# Side-chain swaps in an antibody Fv against fluoroacetyl-CoA thioesterase

Target, bacterial fluoroacetyl-CoA thioesterase: MELKAGMTAKAELLVDKTCTADVWGSGNLEVLSTPRLIALMEQAATEVLKGRLEEGMTSVGTSIKMSHTAATPIGLTVWAEAKLLSFSGRTFEFYIKAFDEAGSIGEAEHTRAAVKIERFMEKVLAKRK

Starting Fv, numbered sequentially along each chain: VH: QVQLQESGPGLVKPSETLSLTCTVSGFSVSGAEWHWVRQAPGKGLEWLGVIDKAGKFSYNTPFTSRLTISVDTSKNQFSLKLSSVTAADTAVYYCARQDFTEFDHWGQGTLVTVSS VL: EIVLTQSPDFQSVTPKEKVTITCRASQSVSKILHWYQQKPDQSPKLLIKHASTLESGIPSRFSGSGSGTDFTLTINSLEAEDAATYYCQQYLFGLVTFGQGTKLEIK

Predicted structure:
Amino acid sequence: MELKAGMTAKAELLVDKTCTADVWGSGNLEVLSTPRLIALMEQAATEVLKGRLEEGMTSVGTSIKMSHTAATPIGLTVWAEAKLLSFSGRTFEFYIKAFDEAGSIGEAEHTRAAVKIERFMEKVLAKRK
Amino acid sequence: QVQLQESGPGLVKPSETLSLTCTVSGFSVSGAEWHWVRQAPGKGLEWLGVIDKAGKFSYNTPFTSRLTISVDTSKNQFSLKLSSVTAADTAVYYCARQDFTEFDHWGQGTLVTVSS
Amino acid sequence: EIVLTQSPDFQSVTPKEKVTITCRASQSVSKILHWYQQKPDQSPKLLIKHASTLESGIPSRFSGSGSGTDFTLTINSLEAEDAATYYCQQYLFGLVTFGQGTKLEIK
Repeated sequence: MELKAGMTAKAELLVDKTCTADVWGSGNLEVLSTPRLIALMEQAATEVLKGRLEEGMTSVGTSIKMSHTAATPIGLTVWAEAKLLSFSGRTFEFYIKAFDEAGSIGEAEHTRAAVKIERFMEKVLAKRK
Repeated sequence: QVQLQESGPGLVKPSETLSLTCTVSGFSVSGAEWHWVRQAPGKGLEWLGVIDKAGKFSYNTPFTSRLTISVDTSKNQFSLKLSSVTAADTAVYYCARQDFTEFDHWGQGTLVTVSS
Repeated sequence: EIVLTQSPDFQSVTPKEKVTITCRASQSVSKILHWYQQKPDQSPKLLIKHASTLESGIPSRFSGSGSGTDFTLTINSLEAEDAATYYCQQYLFGLVTFGQGTKLEIK
């Protein structure tokens, strides 16, 4: 229940046309796009924190450094597994592994920060002025 | 408490198959990824391969076609077979559990000598 | 293949000295670099994971640092029981390699 370094979580994705590089504009091929894989990796990290932040808080990604080393076609499942390596204050450091049904397809270093939802959104929306 | 124990013959003749089993207690073999690592006398650690939760294995390139890793969930064990052995395969063989990317539990190791 | 090169191969050390062992990776392994201690006739024991995180039950005189290609294991005040061989290990995209080892002996 309480957040501890070493906690892990997974996120999965069945690759379909909505996920492909040609649809995302990141390439010309019908393979899982790198941006979509990054989103899956972030999702896995958020699952580690789910239910473990104070009331009224969420997390936002602040950096990601990743490698996408193998392509995945439509019809296969991809998953990401995130591990919380450490945290200090409201900053969380993750390492993330990603796979398809044939093996490793990528890895990432990822940092997230806890924010108070209302205050954070006030500052964001103030940019409209 | 997780414990790993290697077992198998300590002496194997050249050209035969080296066969070892790692028995896991305190943890389900289907819940992790499992490795074999060996160490020739006076030498460093050499990674052999891994079997994943789905029963698929991967191995270090020099062992292409000689190495098989398998799992038996009913006995909570995973195993190593290395075919066509020579004296160069004489080593202490360790099994180990992968925790994310590191090896947090190791067996005690078993010496396998390849000799006539 | 990622090659891990440790330095030195061997070091004769005096108790209470500060000892530093290095591991250099042939390409970046991020923070995914782990350190093991192996005493004679024993299996390896995990000391430090993810470059700098001390494994539970390991004395605080051990510390690790680094990221990318250059990593350091430090023993701040060496004890006689620390005489052992030390290995670094990486795991990038499912491929595991070990450094060649660094042997520490007591003078």

All structures here were predicted, and the binding outcomes were computed from them rather than measured.

Mutant 1. Heavy F100M, in CDR-H3, was predicted to strengthen binding. Heavy Phe100 had rested against target Glu81, Lys83, Tyr95 and Lys97, with a backbone hydrogen bond to Lys97, and methionine kept all of this. Nearby, heavy Glu33 gained a salt bridge to target Lys97, heavy Lys53 a salt bridge to target Glu81, and heavy Asp99 a backbone hydrogen bond to target Lys83, while light Ser30 and Phe93 lost some packing. A flexible chain in place of a rigid ring may have let the heavy loops settle closer to these charged strands. This mutant became the running best.

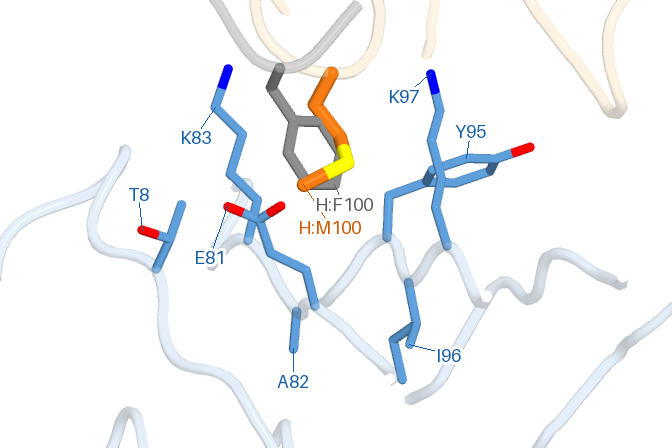
Heavy F100M near target Glu81, Lys83, Tyr95 and Lys97, with the old side chain gray, the new one orange and the target's residues blue. In every panel, a dashed line is a polar contact in that particular model; the description keeps to bonds found in a majority of the models.

Mutant 2. Light H50I, in CDR-L2, left predicted binding about the same. Light His50 had touched target Lys83 and Leu85 and hydrogen-bonded to the Leu85 backbone. Isoleucine kept the packing but could not make the bond, which suggests that the bond contributed little or that hydrophobic contact made up for it. The running best kept histidine.

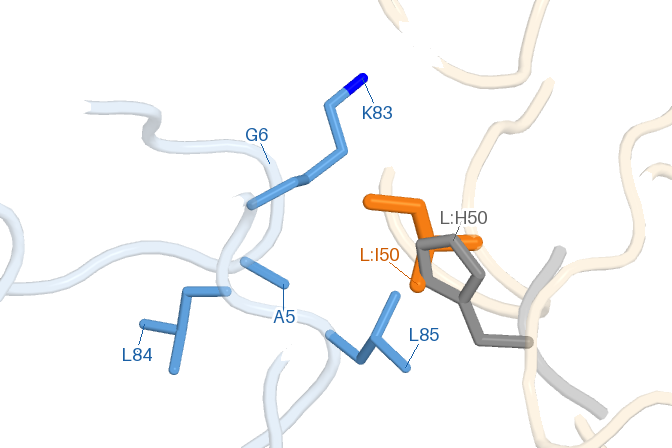
Light H50I beside target Lys83, Leu84 and Leu85.

Mutant 3. With heavy Q98L, in CDR-H3, binding was predicted to strengthen. Glutamine and leucine alike only grazed target Lys97, so the contacts do not explain the gain. Leucine may have suited the loop's own packing better than a polar amide did. The swap was carried forward, making heavy Q98L+F100M the running best.

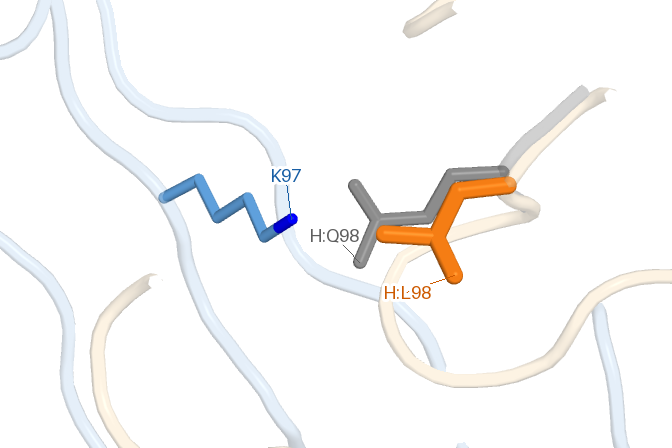
Heavy Q98L with target Lys97.

Mutant 4. Heavy E33N, in CDR-H1, was predicted to weaken binding greatly. Heavy Glu33 had formed a salt bridge with target Lys97, whereas the shorter, neutral asparagine found no lasting contact. Heavy Met100 also lost its backbone hydrogen bond to that lysine, and light Tyr91 its hydrogen bond to target Glu107. New contacts from light His50 and Phe93 did not compensate. The acid probably both balanced the lysine's charge and held it in position for other partners. The swap was dropped.

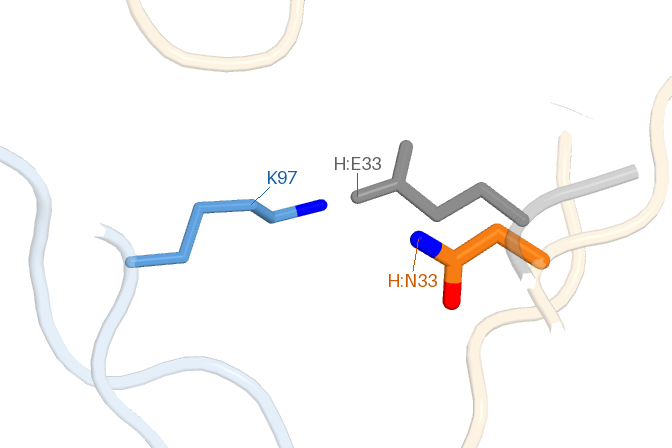
Heavy E33N with target Lys97.

Mutant 5. Light Y91H, in CDR-L3, weakened predicted binding. Light Tyr91 had lain against target Tyr95, Lys97 and Glu107, hydrogen-bonding to the lysine and the glutamate. Histidine merely brushed target Tyr95 and Lys97, and light Phe93 lost its backbone hydrogen bond to target Tyr95, although light His50 and Leu92 picked up contacts. The smaller ring apparently lacked the reach that lets tyrosine pack and place a hydroxyl between charged groups. Tyrosine stayed.

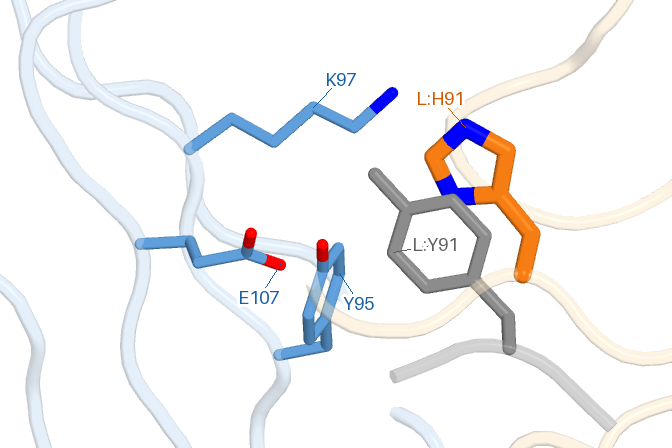
Light Y91H among target Tyr95, Lys97 and Glu107.

Mutant 6. For heavy T101R, in CDR-H3, the prediction was much weaker binding. Heavy Thr101 had sat against target Tyr95. The arginine mutant could not be placed reliably on the target, so its contacts are unknown. A long, positive side chain may be hard to fit in a snug site near target Lys83 and Lys97. The running best was unchanged.

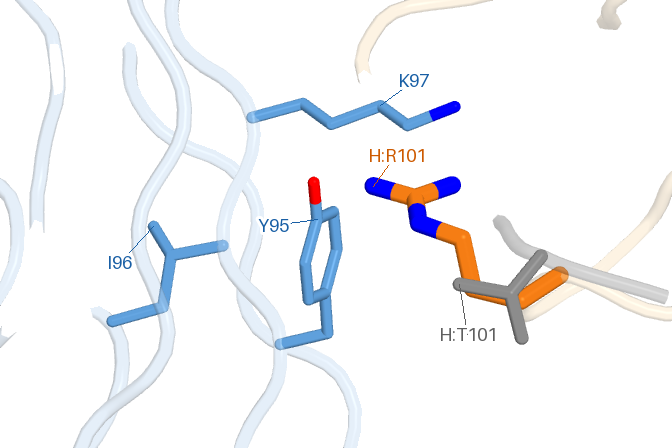
Heavy T101R, laid onto the earlier design's pose, with target Tyr95, Ile96 and Lys97.

Mutant 7. Light G94Y, in CDR-L3, was predicted to weaken binding. Glycine had scarcely reached target Glu107, while tyrosine spread over target Lys97, Ser104 and Gly106 and hydrogen-bonded to the Gly106 backbone. Light His50 and Phe93 gained contacts too. However, light Tyr91 lost its packing and hydrogen bond with target Glu107, and light Ile32 came away from target Glu109. The added ring seems to have displaced interactions worth more than those it brought, or the loop may have needed glycine's flexibility. It was not kept.

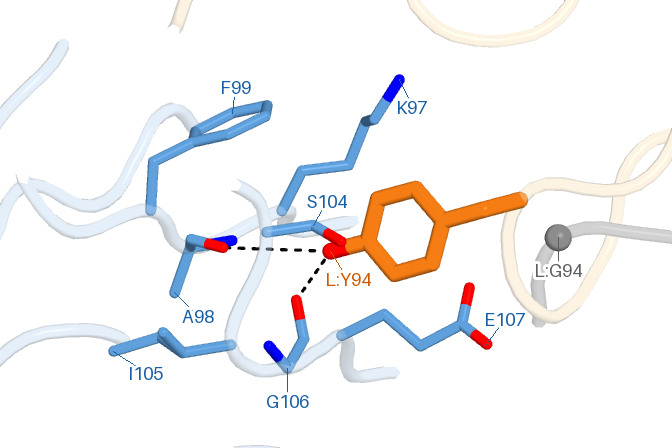
Light G94Y near target Lys97, Ser104, Gly106 and Glu107.

Mutant 8. Light H50F also weakened predicted binding. Phenylalanine gave up histidine's hydrogen bond to the target Leu85 backbone and extended its packing to target Ala5, Gly6 and Lys83. Isoleucine had lost that bond without evident cost, so bulk is the likelier cause. In keeping with this, light Tyr91 again parted from target Glu107, and light Ile32 from target Glu109, as though the larger ring had nudged the light chain. Histidine remained.

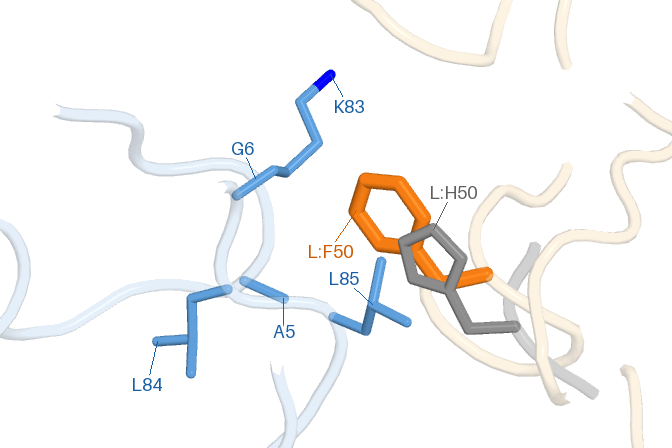
Light H50F with target Ala5, Gly6, Lys83 and Leu85.

Mutant 9. Heavy T101V was predicted to strengthen binding. Valine met target Tyr95 as threonine had, and light Phe93 gained contact with target Ala108. Valine has nearly the shape of threonine, with a methyl in place of the hydroxyl. Taken with the arginine result, this suggests that the site beside the aromatic ring prefers a compact, nonpolar side chain. The running best became heavy Q98L+F100M+T101V.

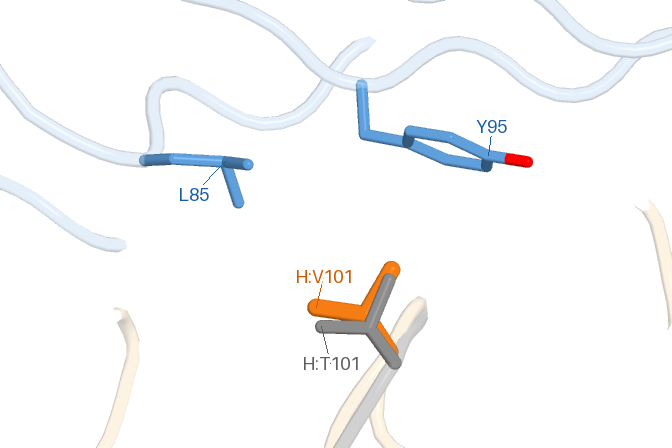
Heavy T101V beside target Leu85 and Tyr95.

Mutant 10. After light L92S, in CDR-L3, predicted binding was stronger. Light Leu92 had leaned on target Glu109, whereas serine only skimmed target Tyr95, so the contacts alone do not account for the improvement. One possibility is that leucine had shielded the glutamate from water without offering it a polar partner, a cost that a small serine would avoid. The swap joined the running best.

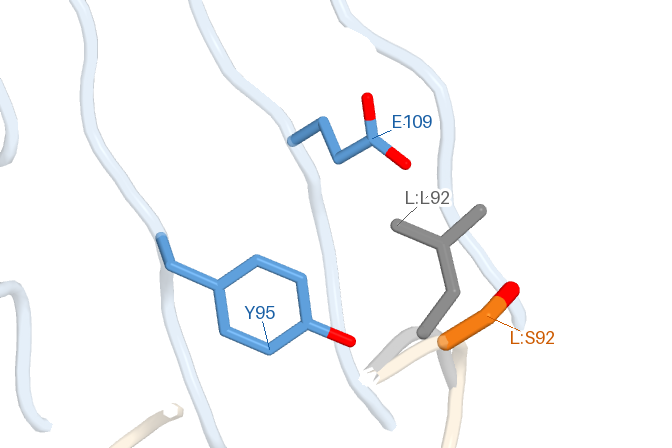
Light L92S with target Tyr95 and Glu109.

Mutant 11. Heavy K56L, in CDR-H2, was predicted to weaken binding. Lysine had made only glancing contact with Ala102 in a target loop. Leucine packed against target Gly103, and light His50 gained contact with target Lys83, so lost packing was not the explanation. The lysine's charge may have been useful at a distance, since that target loop carries Asp100 and Glu101. Lysine was retained.

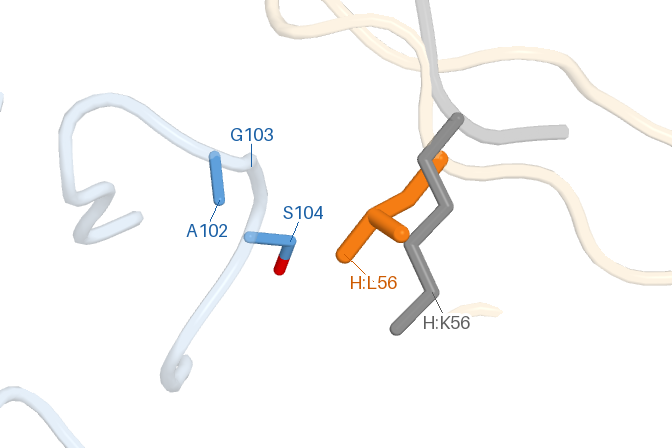
Heavy K56L beside target Ala102, Gly103 and Ser104.

Mutant 12. Light H50A made little difference to predicted binding. Alanine still touched target Leu85, without histidine's hydrogen bond to its backbone. This agreed with the earlier swaps here: the bond appeared dispensable, and only the large phenylalanine ring carried a penalty. The running best stayed as it was.

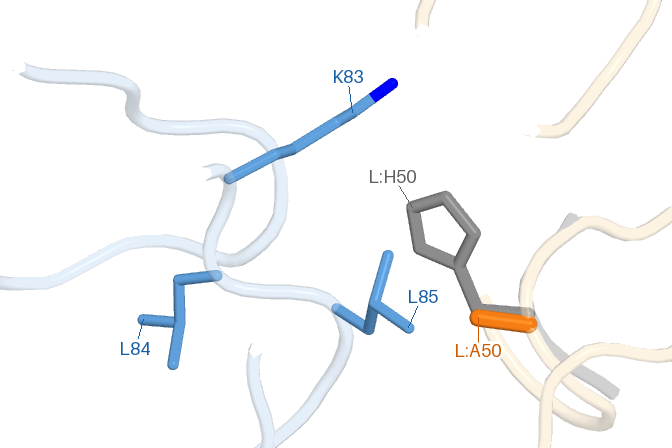
Light H50A near target Lys83, Leu84 and Leu85.

Mutant 13. With light S30H, in CDR-L1, binding was predicted to weaken. Serine and histidine each hydrogen-bonded to target Glu109, and light His50 added contact with target Lys83, leaving the loss unexplained by the contacts. The larger side chain may have made the same bond with poorer geometry. Serine was kept.

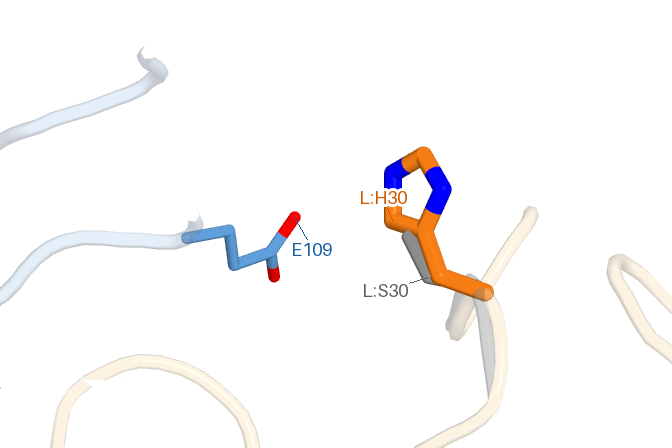
Light S30H with target Glu109.

Mutant 14. Heavy D99N, in CDR-H3, left predicted binding essentially unchanged. Asparagine preserved the backbone hydrogen bond to target Lys83 but lost aspartate's salt bridge to it. Heavy Glu102 also paired with that lysine, which may be why removing this charge mattered so much less than removing that of heavy Glu33. The swap was not carried forward.

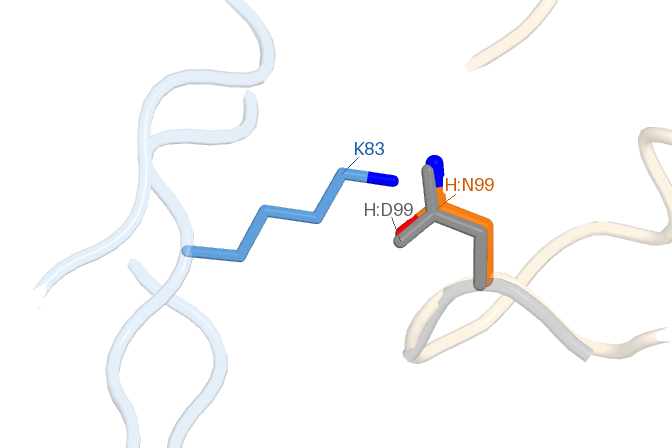
Heavy D99N with target Lys83.

The best design overall combined heavy Q98L+F100M+T101V with light L92S. It was predicted to bind far more strongly than the starting Fv, and its interface was modelled with confidence.

Final Fv: VH: QVQLQESGPGLVKPSETLSLTCTVSGFSVSGAEWHWVRQAPGKGLEWLGVIDKAGKFSYNTPFTSRLTISVDTSKNQFSLKLSSVTAADTAVYYCARLDMVEFDHWGQGTLVTVSS VL: EIVLTQSPDFQSVTPKEKVTITCRASQSVSKILHWYQQKPDQSPKLLIKHASTLESGIPSRFSGSGSGTDFTLTINSLEAEDAATYYCQQYSFGLVTFGQGTKLEIK

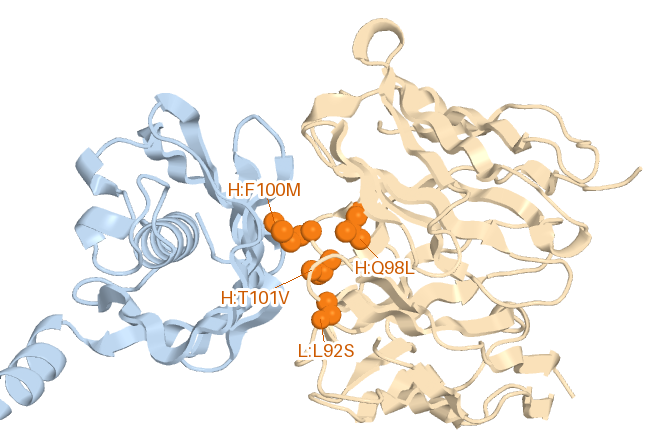
The whole final complex, with the target pale blue, the binder pale orange and the side chains that differ from the start as orange spheres.

For this target, the predictions favored a binder that covers the strand surface around target Tyr95 and Lys97 while pairing with the charges there. On the heavy chain, that meant an acid at position 33 for target Lys97, a flexible methionine at 100 and a compact, nonpolar valine at 101 against target Tyr95. Heavy Leu98 and Lys56 were preferred despite little direct contact. Heavy Lys53 and Glu102 paired with target Glu81 and Lys83 respectively, though neither was varied.

On the light chain, the predictions favored tyrosine at 91, reaching target Lys97 and Glu107, with small residues at 30, 92 and 94. Light Ile32 and Phe93, also unvaried, supplied hydrophobic packing. Light position 50 tolerated histidine, isoleucine or alanine, and heavy position 99 did not need its charge.

The predictions counted against removing the charge of heavy Glu33 or Lys56, placing arginine at heavy 101, shortening light Tyr91, and adding bulky rings at light 30, 50 or 94. Extra contact at the edges was a poor trade when it disturbed the hold of light Tyr91 on target Glu107.